Minibinder variants against Ajs_2750

The target is the nucleotide-binding protein Ajs_2750 from Acidovorax sp.

Target sequence: MPSFDTVCEANFVEVKNAVENTAKEIGTRFDFKGTSAAVELKDKEITLYGDADFQLQQVEDILRNKLTKRNVDVRFLDAQKPQKIGGDKLKQVVKVKNGIDSEQAKKIQRLIKDSKLKLQAAIQEDKVRVTGAKRDDLQAAMALIRKDIADLPLTFDNFRD

Starting binder sequence: QPLSPDEEVVQDVARYLRQQGLPEDEAEAFAEDAAAARRGSPGMRRLSYREYALGLLENYRAQ

The two are predicted to dock like this:
């Protein structure tokens, strides 16, 4: 029976490259010289550093720019509240979304159920598999999921007949 | 010769920064750098040139 998987998969190779390019730009700009402005990627988490809230916004803006240039959807980013650290410096964790959590997976299941399409949506760990007899229904489901789950960068793969 | 749009922005921002307490001998150079940085920051276009320059001034004063 035809099926596809709904996935939220971050490309950490491209994320790493964007973080490196962000760090390079921070190192060359006059307005960051002598400041604590920095970015790092460790354990699939991005951390921003700065001397003030506006400087964290500047660093995040550079990061978003570099990610976009590498075709990484900025919706993968989940910025946390800035935290003060010693020395009048700030730190901000930016989580990188990867996988579909149980609440979002249940939201996708409900969306498919409420569509009245002859489809089944099964949660498989961090993915949602959609199965049905008609390819047109699968296409309508993909369009519906993209439209209604706008806060996640969802893609569809593992197409089966 | 009238000023270009970019030169008009720099003069406006420099005037604004002097009103925010930046010494006259620093204001135009700071305004030039702030305008250039804002033009290179497409994701921050919600901020006017003055607002962006004020943010940079606040960073400078926090050092």
């Amino acid at each position: 029976m035809p099926s596809f998987d709904t996935v939220c998969e971050a490309n950490f190779v491209e994320v790493k490259n964007a973080v490196e390019n962000t760090a390079k730009e921070i190192g060359t700009r006059f307005d960051f010289k002598g400041t604590s402005a920095a970015v790092e990627l460790k354990d699939k988490e991005i951390t921003l550093y700065g001397d003030a809230d506006f400087q964290l916004q500047q660093v995040e803006d550079i990061l978003r720019n570099k990610l976009t240039k590498r075709n990484v959807d900025v919706r993968f980013l989940d910025a946390q509240k800035p935290q003060k650290i010693g020395g009048d410096k700030l730190k901000q964790v930016v989580k990188v979304k990867n996988g579909i959590d149980s609440e979002q997976a249940k939201k996708i299941q409900r969306l498919i159920k409420d569509s009245k399409l002859k489809l089944q949506a099964a949660i498989q760990e961090d993915k949602v598999r959609v199965t049905g007899a008609k390819r047109d229904d699968l296409q309508a489901a993909m369009a519906l999921i993209r439209k209604d789950i706008a806060d996640l960068p969802l893609t569809f793969d593992n197409f089966r007949d | 010769q009238p000023l270009s749009p970019d030169e008009e922005v720099v003069q406006d921002v420099a005037r604004y920064l002097r009103q925010q307490g930046l010494p006259e001998d620093e204001a135009e150079a700071f305004a030039e750098d702030a305008a250039a940085a804002r033009r290179g920051s497409p994701g921050m276009r919600r901020l006017s040139y003055r607002e962006y320059a004020l943010g940079l001034l606040e960073n400078y004063r926090a050092q």

All structures and binding outcomes here are computed predictions, not laboratory measurements.

How would you rate the binder replacements Met44→Arg and Leu56→Ala for predicted binding: helpful, harmful or neutral?

Result: Very harmful, so the starting design remains the current lead. Met44, in helix 3, rests against the target's Phe54, Gln57 and Asp61, and Leu56, in helix 4, also meets Phe54. The variant has no reliable bound arrangement. Losing nonpolar cover around that aromatic ring is a plausible cause, though neither replacement can be blamed alone.

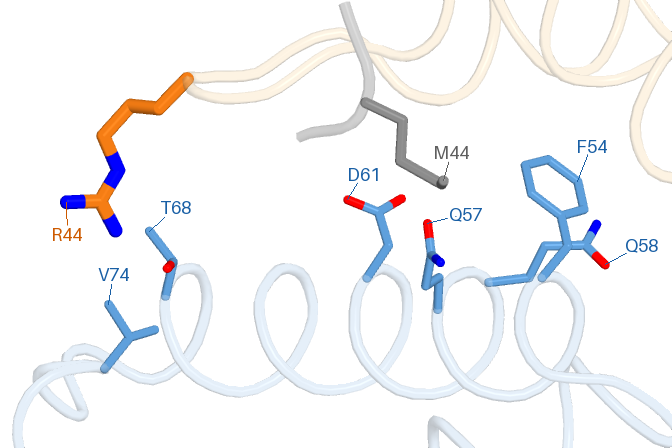
Met44→Arg overlaid on the earlier pose, with the old side chain gray, the new one orange, and target residues including Phe54, Gln57 and Asp61 blue. In every panel, a dashed line is a polar contact in that particular model; a bond that most other predictions lack is treated as absent in the text.

Is predicted binding lower or higher after Gln11→Arg?

Result: Higher, and this variant becomes the current lead. Position 11, in helix 1, makes no lasting contact with the target as either residue. Elsewhere, the binder's Ala62 gains packing against the target's Asp51, but the contacts do not show how arginine brings about the improvement.

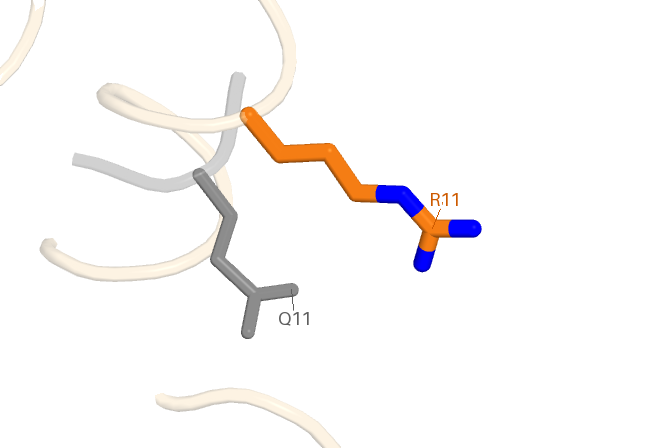
Gln11→Arg, with no target residue near enough to draw.

Is Glu58→Asp likely to hurt the interaction?

Result: Yes, it is predicted to hurt badly. Glu58, in helix 4, lies against the target's Ala52, and with aspartate the binder cannot be placed with confidence. Both side chains are negative, so the loss may reflect aspartate's shorter reach or its weaker tendency to form a helix.

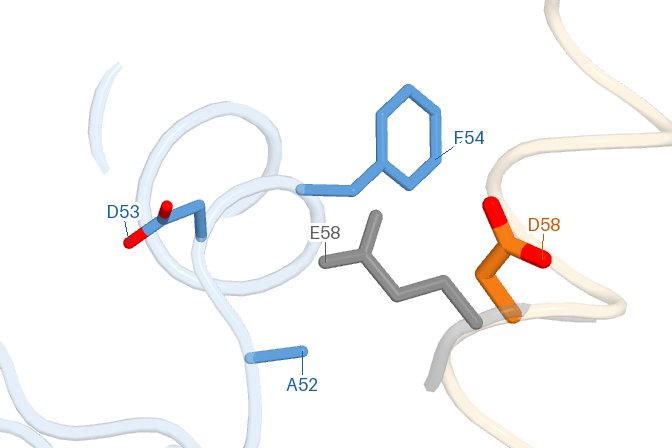
Glu58→Asp beside the target's Ala52, Asp53 and Phe54.

After Leu56→Phe, is the binder expected to attach better than before?

Result: No, it is expected to attach far less well. Leucine sits against the target's Phe54, whereas phenylalanine yields no convincing complex. Aromatic rings can stack favorably, but this site may not accommodate a larger, more rigid side chain.

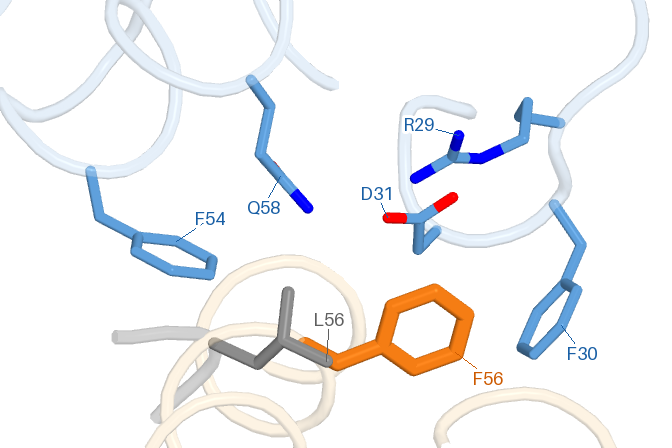
Leu56→Phe among target residues including Asp31, Phe54 and Gln58.

Do Gly40→Asp and Gly43→Arg together leave predicted binding intact?

Result: Yes, and they improve it, so both join Arg11 in the current lead. Position 40, in helix 2, goes from no consistent contact to grazing the target's Asn65. Position 43, in helix 3, trades a faint touch on the target's Asp61 for packing against its Arg64, despite the two positive charges. The binder's Ala29 and Phe30 gain contact with the target's Phe30, and binder Phe30 also meets target Asp31, while the hydrogen bond from binder Tyr52 to target Gln58 is lost. Replacing flexible glycines may steady the helices, but the credit cannot be divided.

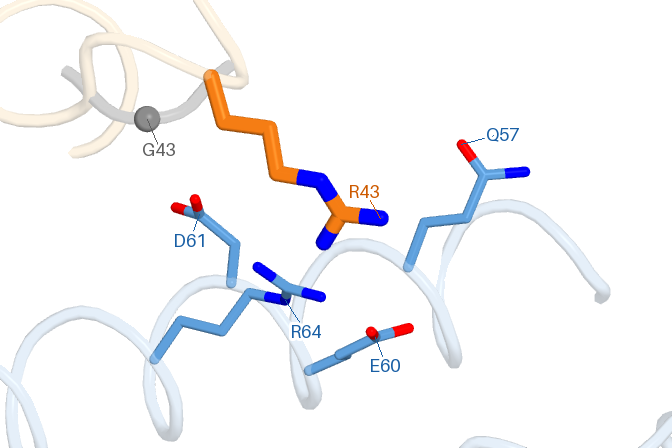
Gly43→Arg near the target's Gln57, Glu60, Asp61 and Arg64.

Rate the binder's Phe30→Glu: is it predicted to help, hurt or be neutral?

Result: It hurts greatly. This helix 2 ring packs against the target's Phe30 and Asp31, and glutamate leaves no dependable binding mode. It probably both removes aromatic packing and brings a negative charge up to an acidic target residue.

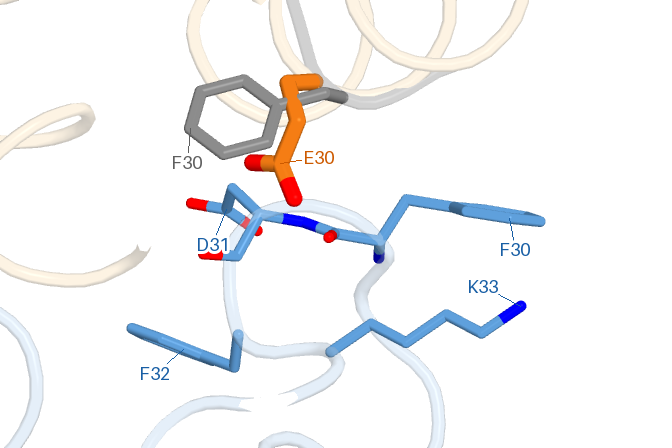
Binder Phe30→Glu superimposed on the earlier pose, with the target's Phe30, Asp31, Phe32 and Lys33.

Is computed binding lower or higher after Phe30→Asp and Ala37→Gly in the binder?

Result: Much lower, with no well-defined complex. In the current lead, binder Phe30 covers the target's Phe30 and Asp31, while Ala37 only brushes the target's Arg29. Aspartate likely shares glutamate's drawbacks at position 30, and glycine could also loosen helix 2, but their effects are not separated here.

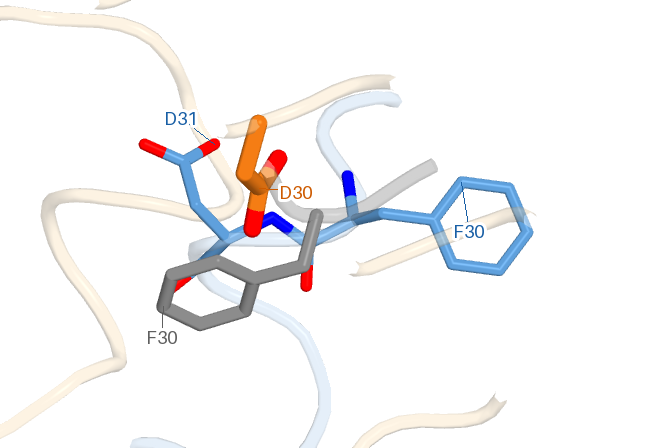
Binder Phe30→Asp overlaid on the earlier pose beside the target's Phe30 and Asp31.

Would you expect Asp33→Ile with Leu56→Met to hurt the interaction?

Result: Yes, the pair is predicted to weaken it. Asp33, in helix 2, hydrogen-bonds to the backbone of the target's Phe30, although it sits near the like-charged target Asp31. Isoleucine cannot make that bond and instead leans on the target's Arg29 and Phe30. Met56 meets target Asp31 in place of Phe54, and the binder's Leu47 also leaves Phe54. Among other shifts, binder Ser41 and Arg43 gain packing on target Asp61 and Glu60, respectively. These gains apparently fail to offset the losses, and neither replacement is kept.

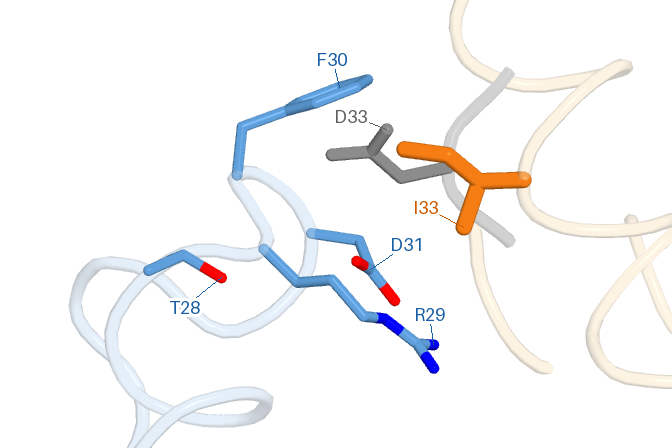
Asp33→Ile beside the target's Thr28, Arg29, Phe30 and Asp31.

After Leu54→Glu in the binder, is it predicted to attach better than before?

Result: Yes, it is, and Glu54 is carried into the current lead. Neither side chain at this helix 4 position touches the target steadily. Elsewhere, binder Asp33 gains packing and a backbone hydrogen bond with target Asp31, and Tyr52 regains its bond to target Gln58. Binder Ala34 loses contact with Asp31, and Met44 with the target's Phe54 and Gln57. The benefit seems indirect, perhaps from a small change in how the helices sit.

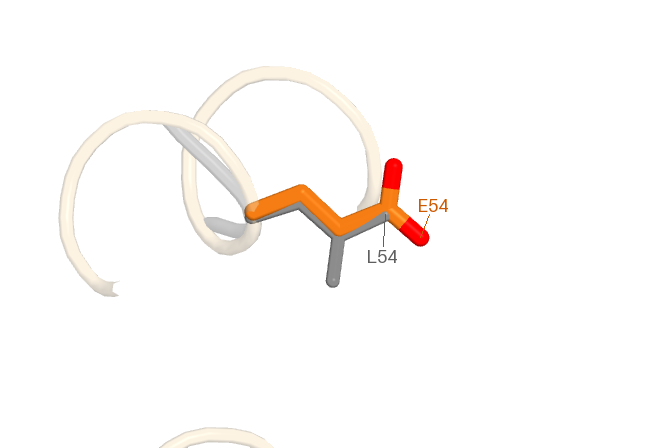
Binder Leu54→Glu, with no target residue within drawing range.

Does Arg43→Phe leave modelled binding intact?

Result: No, it impairs it. Arginine lies against the target's Arg64, whereas phenylalanine only skims that residue and Asp61. Removing a like-charge pairing might look attractive, but the long, flexible arginine seems to fit this polar patch better than a rigid ring.

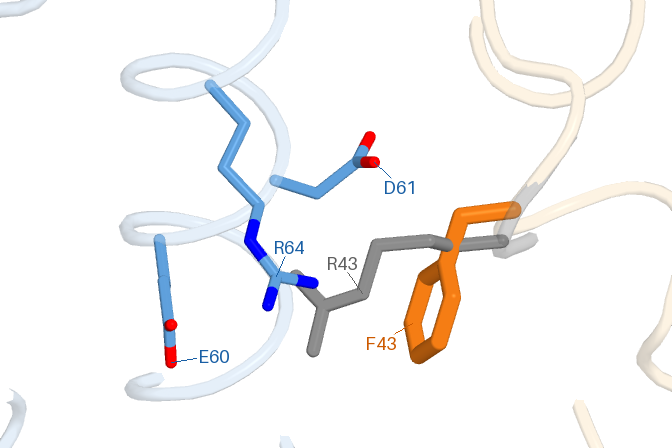
Arg43→Phe near the target's Glu60, Asp61 and Arg64.

How does Leu56→Asp rate in the prediction: helpful, harmful or neutral?

Result: Severely harmful. Leucine's contact with the target's Phe54 gives way to an uncertain placement of the whole binder. A short, charged side chain is costly to bury against a nonpolar ring, which may explain the drop.

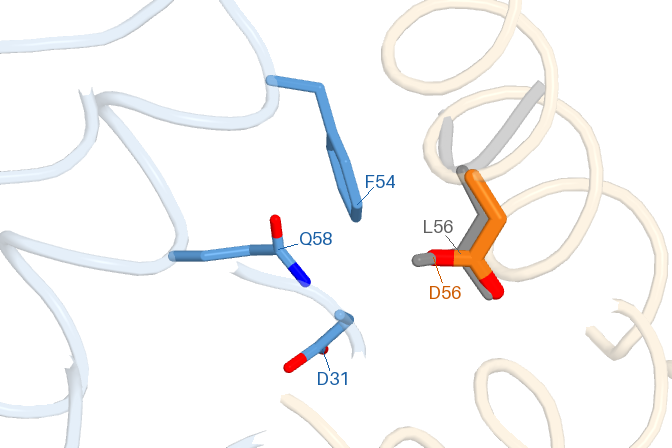
Leu56→Asp set onto the earlier pose, with the target's Asp31, Phe54 and Gln58.

Is predicted affinity lower or higher with the binder replacements Asp6→Glu and Phe30→Asp?

Result: Far lower, and no trustworthy complex emerges. Asp6, in helix 1, has no regular target contact, while binder Phe30 engages the target's Phe30 and Asp31. Loss of the ring is the likelier cause, given the result for glutamate alone at position 30, though this pair does not prove it.

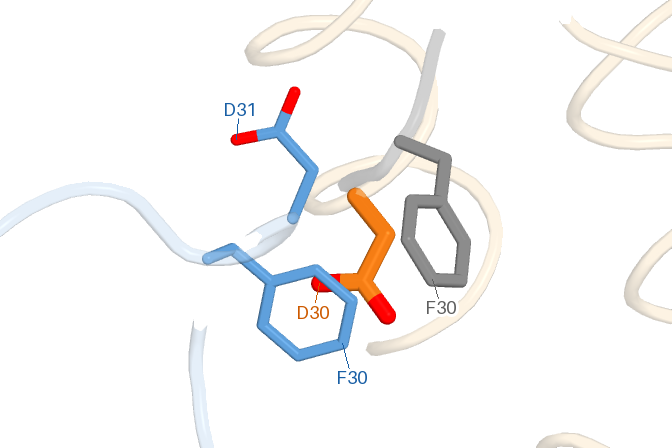
Binder Phe30→Asp superimposed on the earlier pose, next to the target's Phe30 and Asp31.

Are Glu58→Tyr and Gln63→Leu likely to hurt the interaction?

Result: Yes, the predicted loss is large. Glu58 rests on the target's Ala52, close to its negative Asp53, and Gln63, at the binder's end, meets target Thr35. The variant finds no clear position on the target. Any relief of charge repulsion is apparently outweighed, but the contacts do not reveal which replacement is responsible.

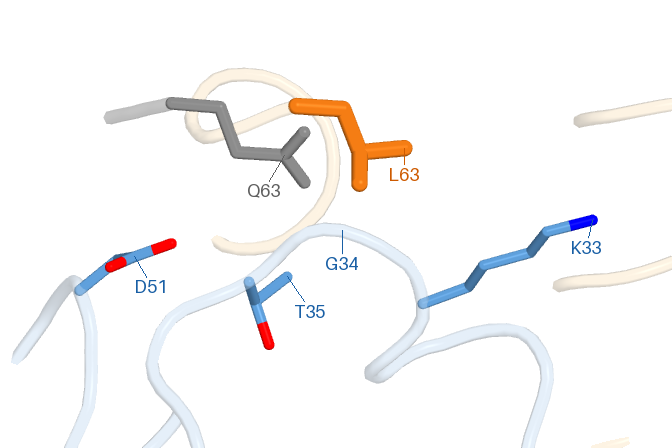
Gln63→Leu overlaid on the earlier pose near the target's Lys33, Gly34, Thr35 and Asp51.

After Tyr52→Phe, should the binder attach better than before?

Result: No, its predicted attachment is far weaker. The helix 4 ring still meets the target's Phe54, but without its hydroxyl it cannot hydrogen-bond to target Gln58. Other packing shifts too: binder Met44 moves from target Asp61 to Phe54, and Asp33 loses packing on target Asp31. The hydroxyl appears important, although an earlier variant improved while losing the same bond, so that bond may not be the whole explanation.

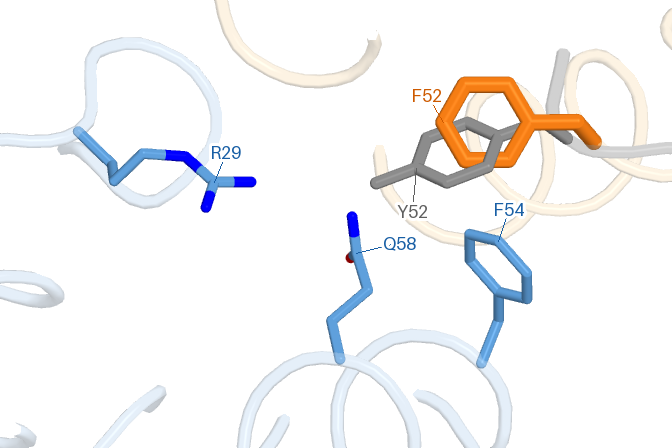
Tyr52→Phe beside the target's Arg29, Phe54 and Gln58.

Do Asp33→Glu and Asn59→Gln leave computed binding intact?

Result: No, they impair it greatly. Glu33 keeps the backbone bond to the target's Phe30, loses the one to Asp31 and gains a salt bridge with target Arg29. Asn59, in helix 4, packs against the target's Phe54 and Gln55 and hydrogen-bonds to Gln58 and the Gln55 backbone. Gln59 retains only the Gln55 packing and bonds instead to the Asp31 backbone, while binder Ala62 and Gln63 lose their contacts. The longer side chains seem to disturb a closely spaced network, though neither is tested alone.

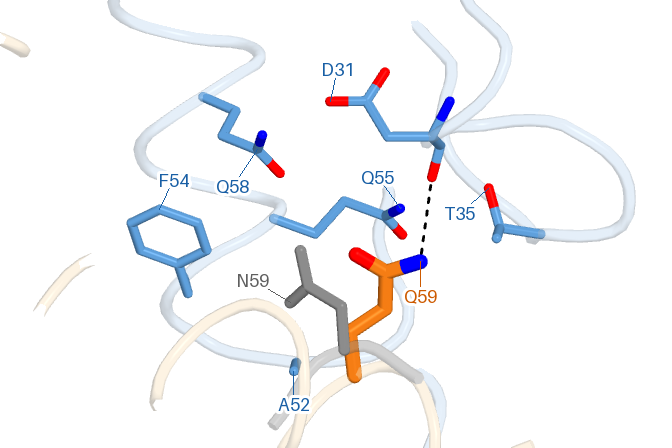
Asn59→Gln among target residues including Asp31, Phe54, Gln55 and Gln58.

Rate Met44→Arg with Asn59→Ala: is the pair predicted to help, hurt or be neutral?

Result: It hurts greatly, leaving no credible bound structure. Met44 in the current lead contacts the target's Gln58 and Asp61, and Asn59 bonds to its Gln55 and Gln58. Arginine could in principle pair with Asp61, but alanine cannot supply asparagine's hydrogen bonds. Arg44 only ever appears alongside another replacement, so its own effect is unknown.

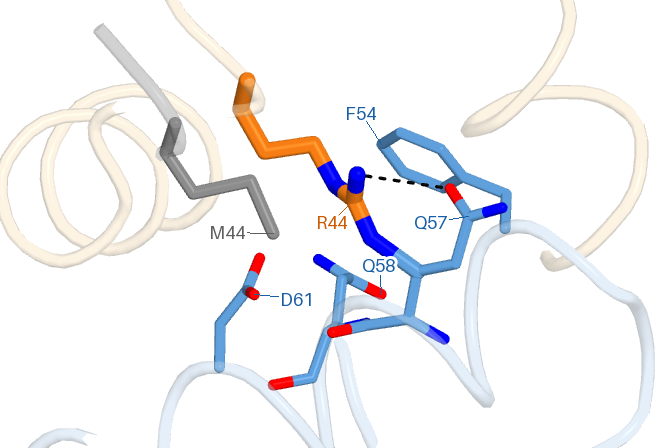
Met44→Arg near the target's Phe54, Gln57, Gln58 and Asp61.

The best design overall carries Gln11→Arg, Gly40→Asp, Gly43→Arg and Leu54→Glu. It is predicted to bind far better than the start, with a confidently modelled interface.

Final binder sequence: QPLSPDEEVVRDVARYLRQQGLPEDEAEAFAEDAAAARRDSPRMRRLSYREYAEGLLENYRAQ

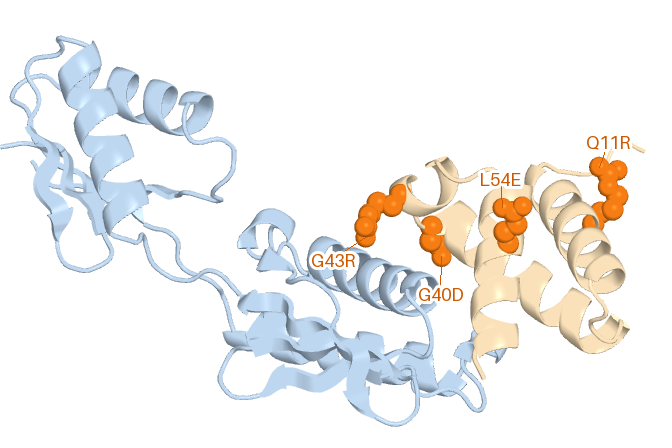
The final complex, with the target pale blue, the binder pale orange and side chains that differ from the start as orange spheres.

The predictions favor a binder that covers two target rings and makes hydrogen bonds beside them. Around the target's Phe54 sit binder Leu47, Tyr52, Leu56 and Asn59. Position 56 does best with leucine, position 52 with tyrosine's hydroxyl, and position 59 probably with asparagine's short amide. At the target's Phe30 and Asp31, the favored arrangement is an aromatic ring at binder position 30 and a backbone-bonding aspartate at 33.

Around these patches, the predictions favor binder Arg43 against target Arg64 and Glu58 against target Ala52, with Met44 and Gln63 adding packing. Binder Arg11 and Glu54 help without steady contact. The predictions argue against acidic residues at binder positions 30 and 56, phenylalanine at 43, 52 or 56, and shortening Glu58, even with its charge preserved.